Researcher: The target is the BRCT domain of DNA ligase from Nitratidesulfovibrio vulgaris, and the binder is a nanobody.

Target sequence: AIVLPLQGLKVLFTGSLTRVGRTEAEDMARAAGANIASSVTKSLDLLVVGGKPGSKLEKARKLGIRVMEEADFFAMLASGVASVDASEAV

Starting nanobody: QVQLVESGGGLVQPGGSLRLSCAASGFTIDKYLMTWVRQAPGKGPEWIAVIYHNGPEDRTDSTKGRFTISRDNAKNTLYLQMTSLKPEDTALYYCAKIDFSYGYSFYRGPGTQVTVSS

Modelled complex:
């Protein structure tokens, strides 16, 4: 089966995003297979942090949730290598 | 239809510079995230730089600021300016377009070979 890079993961964005707007970032994550979470809970798989992330980052760290900087998140998606089984266009 | 064609590679001595080009057709490059990726023989792909549709750029720390991504929207062309080239930069370099409109779609060109050797 083809697996999207974020297939089935619960992802939440926090802080001030500087690369794309919040809605667009969420749409990109959904296109990559993610479900967008509304809060930091034990079931959250990935917290993507922009600037000034506040209390959500602290809570994620206490719960052991994976944290990723905005730039690393988008670079991962743009590389096309991290998780896709889909054929590359050539 | 989407097409990406890289050029500008070749054999270069250590310390040299190259500018790679990626000519795009079938879409407008300033509407998408565009990236440069390299793949050395026997290694997995490594992203080098990304330029966002709205202008910001990010680049991988491993090149230590020696490579700069840019674009010319009028020519629909993406560039990678490489300086201070080292033998470890030897790889196939390709550009890629990521499309999120109807699911996740990845498109790349065939690449251009960069070989850094004495």
């Amino acid at each position: 089966a083809i697996v999207l890079p974020l297939q089935g993961l619960k992802v939440l964005f926090t802080g001030s995003l500087t690369r794309v707007g919040r809605t667009e970032a969420e749409d990109m994550a959904r296109a990559a297979g993610a479900n967008i979470a509304s809060s930091v809970t034990k079931s959250l798989d990935l917290l993507v942090v922009g600037g000034k992330p506040g209390s959500k980052l602290e809570k994620a760290r206490k719960l052991g949730i994976r944290v990723m900087e905005e730039a690393d998140f988008f670079a991962m998606l743009a590389s096309g290598v991290a998780s896709v089984d889909a054929s590359e266009a050539v | 239809q989407v097409q990406l064609v890289e050029s500008g590679g070749g054999l270069v001595q250590p310390g040299g510079s190259l500018r790679l080009s990626c000519a795009a057709s079938g879409f407008t490059i300033d509407k998408y995230l565009m990236t440069w990726v390299r793949q050395a023989p026997g290694k997995g792909p490594e992203w080098i730089a990304v330029i966002y549709h709205n202008g910001p750029e990010d680049r991988t720390d491993s090149t230590k600021g020696r490579f700069t991504i840019s674009r010319d929207n009028a020519k629909n062309t993406l560039y990678l300016q490489m300086t201070s080239l080292k033998p470890e930069d030897t790889a196939l370099y390709y550009c890629a377009k990521i499309d999120f409109s109807y699911g996740y779609s990845f498109y790349r060109g065939p690449g251009t070979q960069v070989t850094v050797s004495s």

Where is the site?

Modeller: It spans the target's loop around Arg19, helical residues from Glu24 to Ala32 and from Ala71 to Ala78, and neighbouring residues such as Pro5 and Gly80. Numbering runs sequentially along each chain, with no antibody scheme. Every structure and binding effect here is computed, and none is measured.

Researcher: Each step is compared with the parent sequence, meaning the best design so far. What does Ile98Leu + Tyr104Thr do in CDR3? Ile98 rests on target Ala78. Tyr104 lies against target Pro5, Ala32 and Leu77, and hydrogen-bonds to the backbones of Ala31 and Leu77.

Modeller: Predicted binding is much weaker, and the nanobody has no reliable placement. Losing the tyrosine's broad contact may contribute, but this step cannot separate the edits.

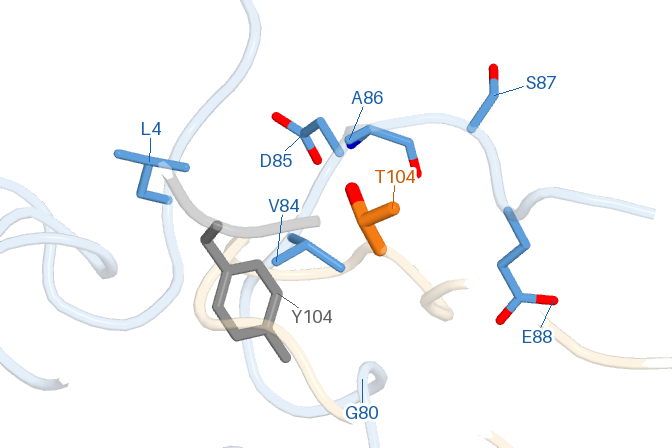
Tyr104Thr overlaid on the parent pose, with the old side chain gray, the new one orange, and target residues including Leu4 and Gly80 blue. These views use one predicted model apiece and draw its polar contacts as dashes; the text counts only contacts that most of the models share.

Researcher: What about Tyr104Trp, which puts a larger ring by target Pro5, Ala32 and Leu77?

Modeller: It comes out behind in the prediction, with its contacts uncertain. Tryptophan lacks the hydroxyl that probably bonds to the target's Leu77 backbone, and its shape may fit less well.

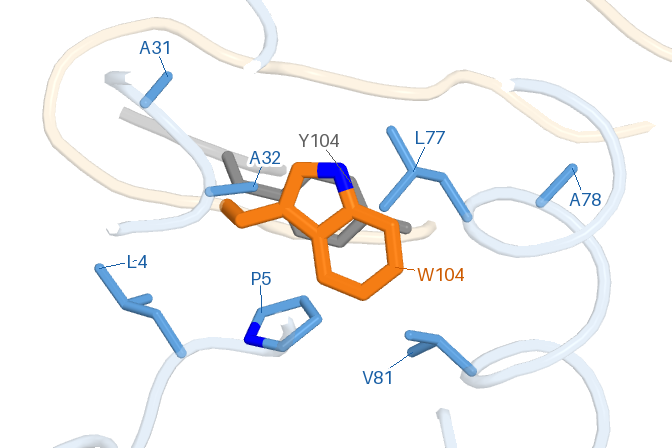
Tyr104Trp with target Pro5, Ala31, Ala32 and Leu77.

Researcher: In CDR2, Tyr52 sits against target Arg19 and Phe74. How does Tyr52Asp fare?

Modeller: It brings a large predicted loss, and no dependable pose emerges. An acid near arginine can look attractive, but aspartate probably cannot replace a ring that covers both the arginine's flank and a phenylalanine.

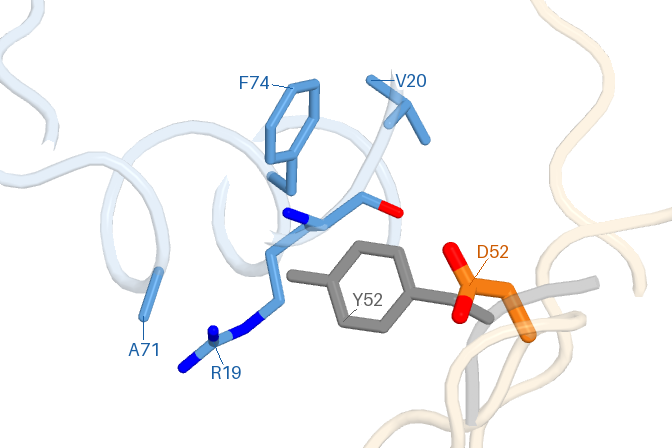
Tyr52Asp overlaid on the parent pose, near target Arg19 and Phe74.

Researcher: And Asn54Ser + Tyr107Arg? Asn54 in CDR2 hydrogen-bonds to the target's Arg19 backbone, while Tyr107 in CDR3 has no consistent target contact.

Modeller: The pair weakens predicted binding and leaves the geometry unsettled. Serine may be too short to keep the hydrogen bond, though the new charge at 107 could also be responsible.

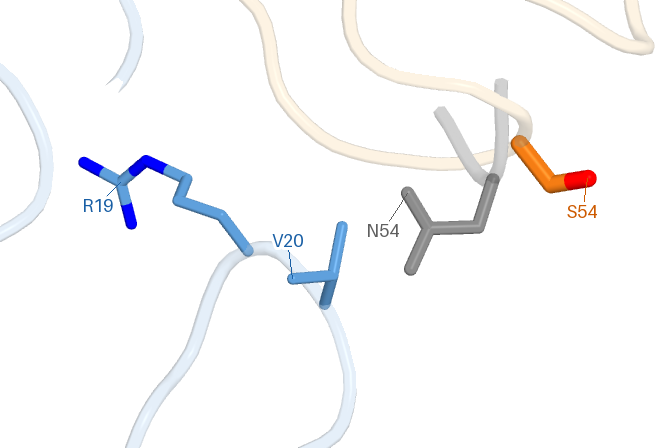
Asn54Ser overlaid on the parent pose, near target Arg19 and Val20.

Researcher: Tyr52Met + Asp58Ser changes two CDR2 partners of target Arg19. Tyr52 leans on it, and Asp58 forms a salt bridge with it while touching target Ala71. What follows?

Modeller: A predicted loss, without a trustworthy pose. Both the ring and the charge are gone, and either could matter. The loss is smaller than with Tyr52Asp, perhaps because methionine keeps some nonpolar bulk.

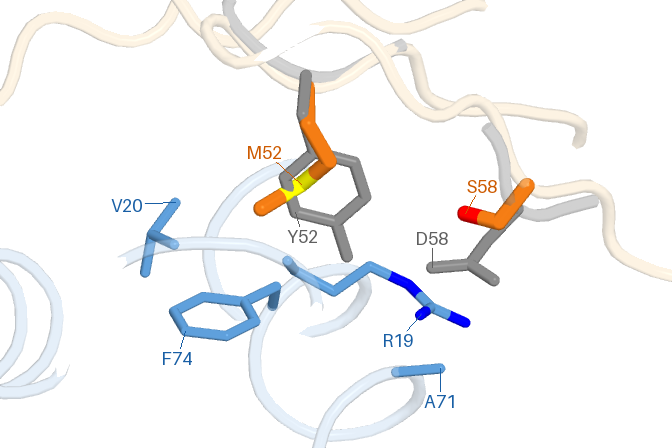
Tyr52Met + Asp58Ser overlaid on the parent pose, near target Arg19, Ala71 and Phe74.

Researcher: What does Tyr104Thr do alone, replacing the ring that meets target Pro5, Ala32 and Leu77?

Modeller: Predicted binding is weaker, and the new contacts are unclear. With both a smaller and a larger residue behind, this spot seems to suit tyrosine's reach and hydroxyl. The earlier pairing with Ile98Leu loses more, suggesting that leucine adds its own cost in that setting.

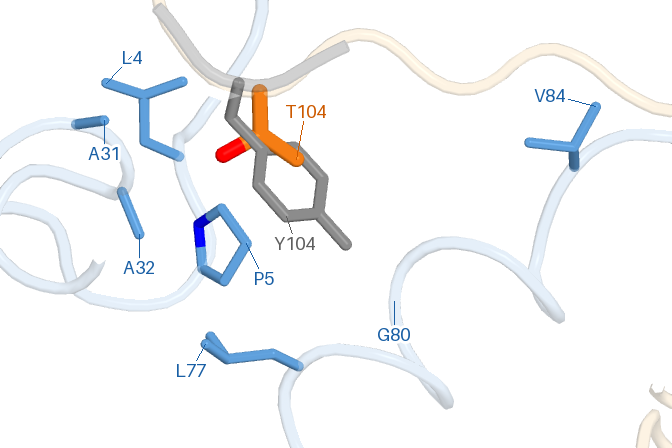
Tyr104Thr with target Pro5, Ala31, Ala32 and Leu77.

Researcher: Phe100 in CDR3 nestles against target Met28, Ala31 and Leu77. What happens with Phe100Ala?

Modeller: That variant falls far behind in the prediction and cannot be placed with confidence. A methyl group presumably leaves bare the hydrophobic patch that the ring covers between the two helices.

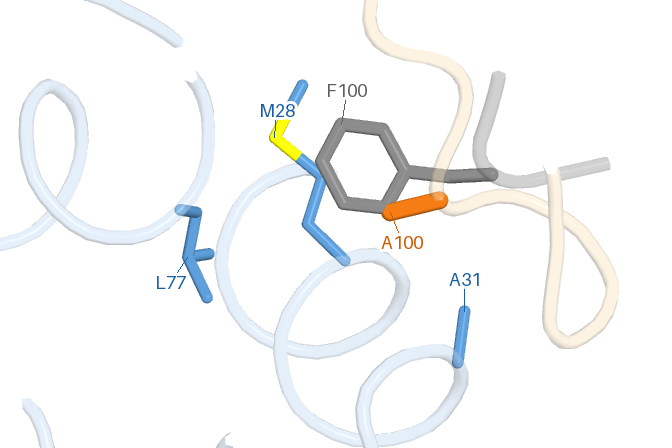
Phe100Ala overlaid on the parent pose, near target Met28, Ala31 and Leu77.

Researcher: How about Tyr52Glu, with a longer acid replacing the ring beside target Arg19 and Phe74?

Modeller: The predicted loss is large, again with no settled pose. Extra reach does not appear to make a carboxylate suitable next to the target's nonpolar Phe74.

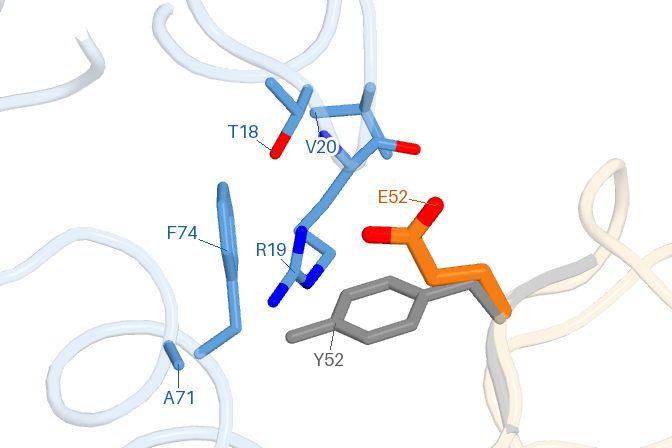
Tyr52Glu overlaid on the parent pose, near target Arg19, Val20 and Phe74.

Researcher: And Tyr52Ser, which offers those same target residues a small, neutral side chain?

Modeller: Binding is predicted to be much weaker, and the placement is unreliable. Negative charge therefore seems insufficient to explain the losses here, since the missing ring is what they share.

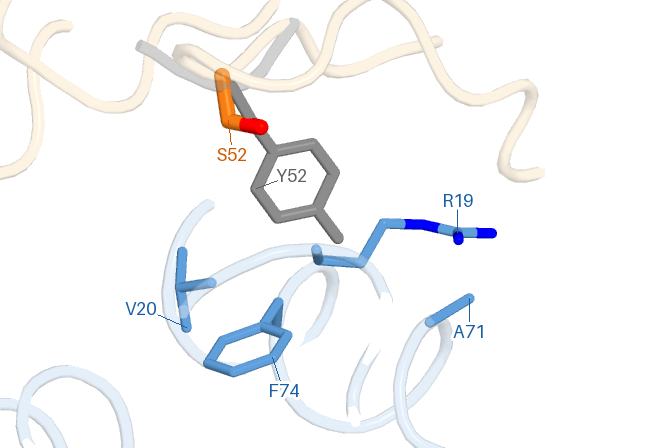
Tyr52Ser overlaid on the parent pose, near target Arg19 and Phe74.

Researcher: Thr35 in CDR1 touches target Ala78, and the binder's Asp58 pairs with target Arg19. What comes of Thr35Trp + Asp58Trp?

Modeller: It comes out behind in the prediction, with no clear binding arrangement. Two bulky rings may crowd the interface, and the salt bridge is no longer possible, but neither edit can be singled out.

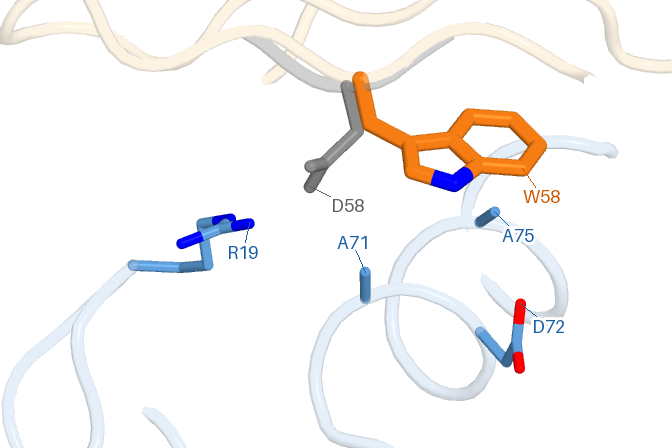
Asp58Trp overlaid on the parent pose, near target Arg19, Ala71 and Ala75.

Researcher: Phe106 in CDR3 lies over target Ser79 and Gly80. What does Phe106Ile do?

Modeller: Predicted binding is stronger, so this becomes the parent sequence. Ile106 keeps the contact with target Gly80, and the pose shifts. The binder's framework Trp47 now reaches target Ala78, and its Tyr104 reaches target Leu4. The benefit may come from this resettling more than from isoleucine's own contact.

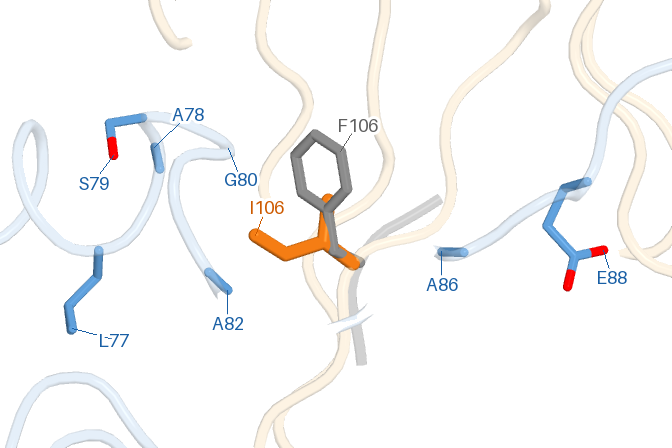
Phe106Ile with target Ala78, Ser79 and Gly80.

Researcher: On that parent sequence, what about Tyr107Ile, where the tyrosine has no lasting contact with the target?

Modeller: Predicted binding is essentially unchanged, and the edit is not carried forward. Isoleucine finds no steady partner either, which may explain the tolerance. The binder's Leu33 settles against target Met28, without an evident benefit.

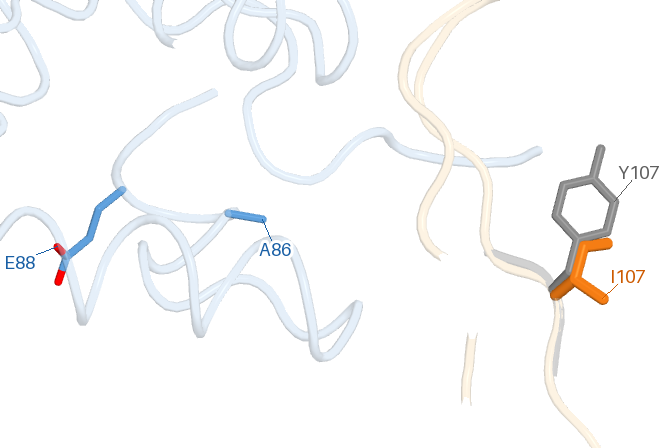
Tyr107Ile with target Ala86 and Glu88.

Researcher: What if Phe100Pro replaces the ring on target Met28, Ala31 and Leu77?

Modeller: There is a large predicted loss, and the pose is undetermined. Like alanine, proline probably cannot span the patch, and its constrained backbone may also distort CDR3.

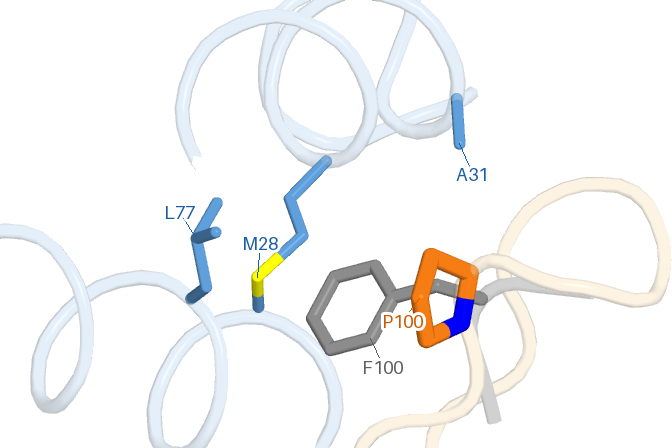
Phe100Pro with target Met28, Ala31 and Leu77.

Researcher: Leu33 in CDR1 only grazes target Met28 in the parent sequence. How does Leu33Arg fare?

Modeller: Far behind in the prediction, with no contacts that can be trusted. A likely reason is that it brings a long, charged side chain into hydrophobic surroundings. Even a lightly engaged position can restrict what fits.

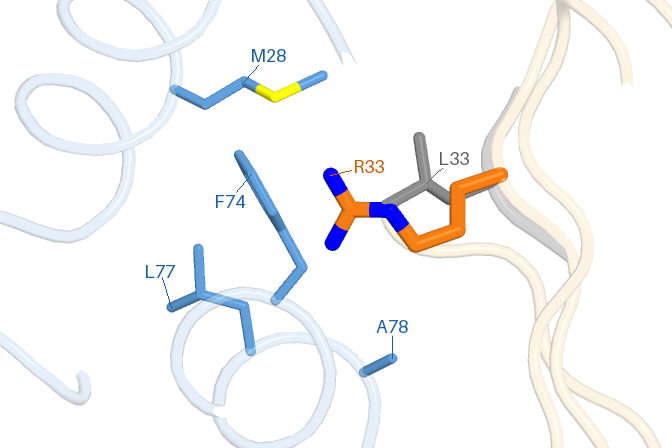
Leu33Arg overlaid on the parent pose, near target Met28, Phe74 and Leu77.

Researcher: Gly103 in CDR3 just brushes target Ala31. What does Gly103Val bring?

Modeller: A predicted gain, and Val103 joins Ile106 in the parent sequence. Valine rests against target Leu4, while the binder's Leu33 closes onto target Met28. Added nonpolar contact at the edge of the site plausibly helps, and replacing glycine may also steady the loop.

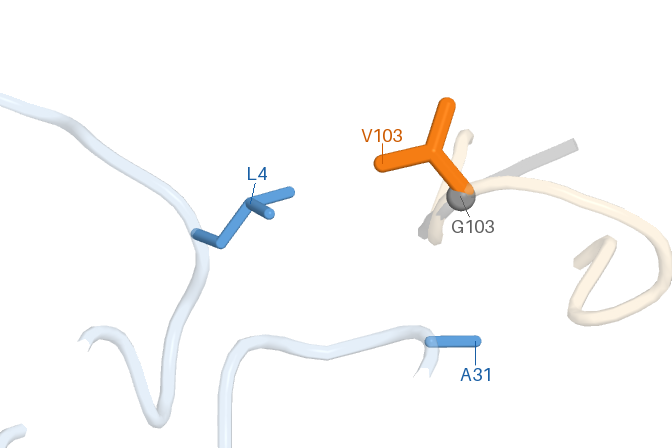
Gly103Val with target Leu4 and Ala31.

Researcher: Tyr52Trp enlarges the ring that meets target Arg19 and Phe74. What is the result?

Modeller: Predicted binding is much weaker. Yet tryptophan keeps both partners and adds target Val20 and Met28, so the contacts do not explain the loss. Tyrosine's particular size or hydroxyl may matter, and touching more of the target need not mean fitting it better.

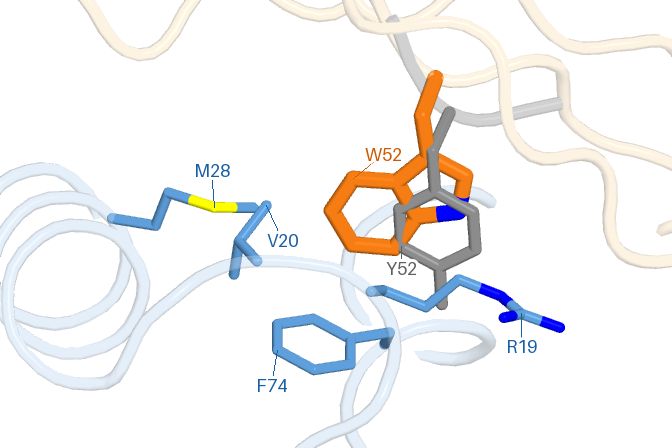
Tyr52Trp with target Arg19, Val20, Met28 and Phe74.

Researcher: What about Ile98Val + Ile106Phe? Ile98 sits on target Ala78, and Ile106 on target Gly80.

Modeller: The pair comes out ahead in the prediction, and both edits are kept. Val98 only skims target Leu77 and Ala78, while the restored Phe106 covers target Ser79 and Gly80. A smaller residue at 98 might give the ring room, but neither edit is isolated here. Given the earlier predicted gain from Phe106Ile, the preference at 106 may depend on its neighbours.

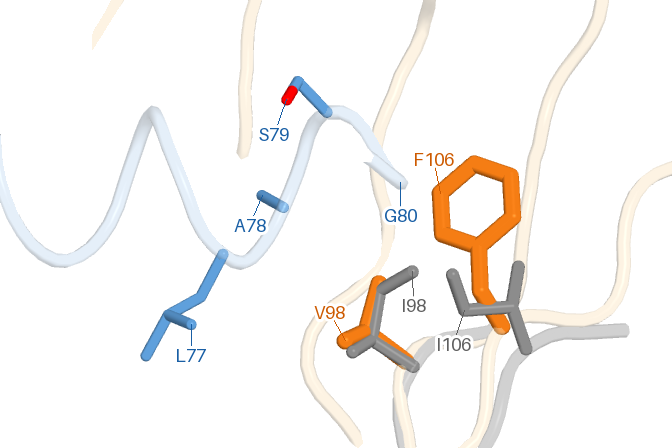
Ile98Val + Ile106Phe with target Leu77, Ala78, Ser79 and Gly80.

Researcher: And Leu33Phe + Phe106Tyr? Leu33 now rests on target Met28, and Phe106 on target Ser79 and Gly80.

Modeller: Predicted binding is weaker, so the parent sequence stays. Phe33 adds target Phe74 as a partner, and Tyr106 adds a hydrogen bond to the target's Ser79 backbone. However, the binder's Thr35 loses its hydrogen bond to the target's Ala78 backbone, and its Phe100 loses contact with target Ala31. Those costs may outweigh the additions, though either edit could be the cause.

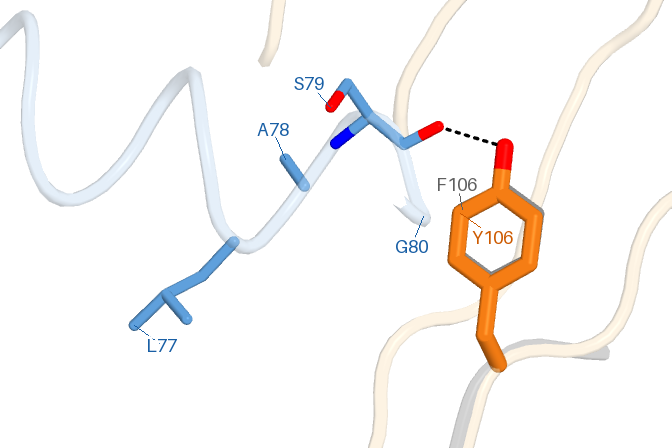
Phe106Tyr with target Ala78, Ser79 and Gly80.

Researcher: Which design ranks highest overall?

Modeller: The one that differs from the start by Ile98Val + Gly103Val, with position 106 back at phenylalanine. Its predicted binding is much stronger than the starting nanobody's, and its interface is modelled with confidence.

Its sequence is: QVQLVESGGGLVQPGGSLRLSCAASGFTIDKYLMTWVRQAPGKGPEWIAVIYHNGPEDRTDSTKGRFTISRDNAKNTLYLQMTSLKPEDTALYYCAKVDFSYVYSFYRGPGTQVTVSS

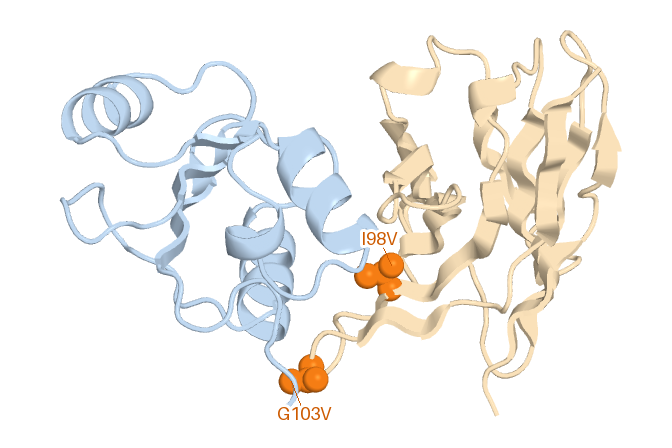
The whole final complex, with the target pale blue, the binder pale orange, and side chains that differ from the start as orange spheres.

Researcher: What does this target want from a binder?

Modeller: The predictions favor three aromatic anchors on the binder: Tyr52 against target Arg19 and Phe74, Phe100 across target Met28, Ala31 and Leu77, and Tyr104 by target Pro5 and Ala32, hydrogen-bonded to the target's backbone.

Around them, the favored design keeps a set of polar partners. Its Asn54 and Asp58 engage target Arg19, its His53 bonds to target Glu24, and its Thr35 bonds to the backbone of target Ala78, although their individual contributions are not isolated. Nonpolar residues complete the fit, with binder Leu33 on target Met28, Val103 on target Leu4, and framework Trp47 and Val50 by target Ala78. The predictions also favor the binder's Val98 and Phe106 as a pair, while its position 107 accepts tyrosine or isoleucine.

They argue against shrinking the anchors, swapping either anchoring tyrosine for tryptophan, or placing an acid at binder position 52 or arginine at 33. Extra bulk appears useful at the edge of the site, where it can add contact without disturbing what already fits.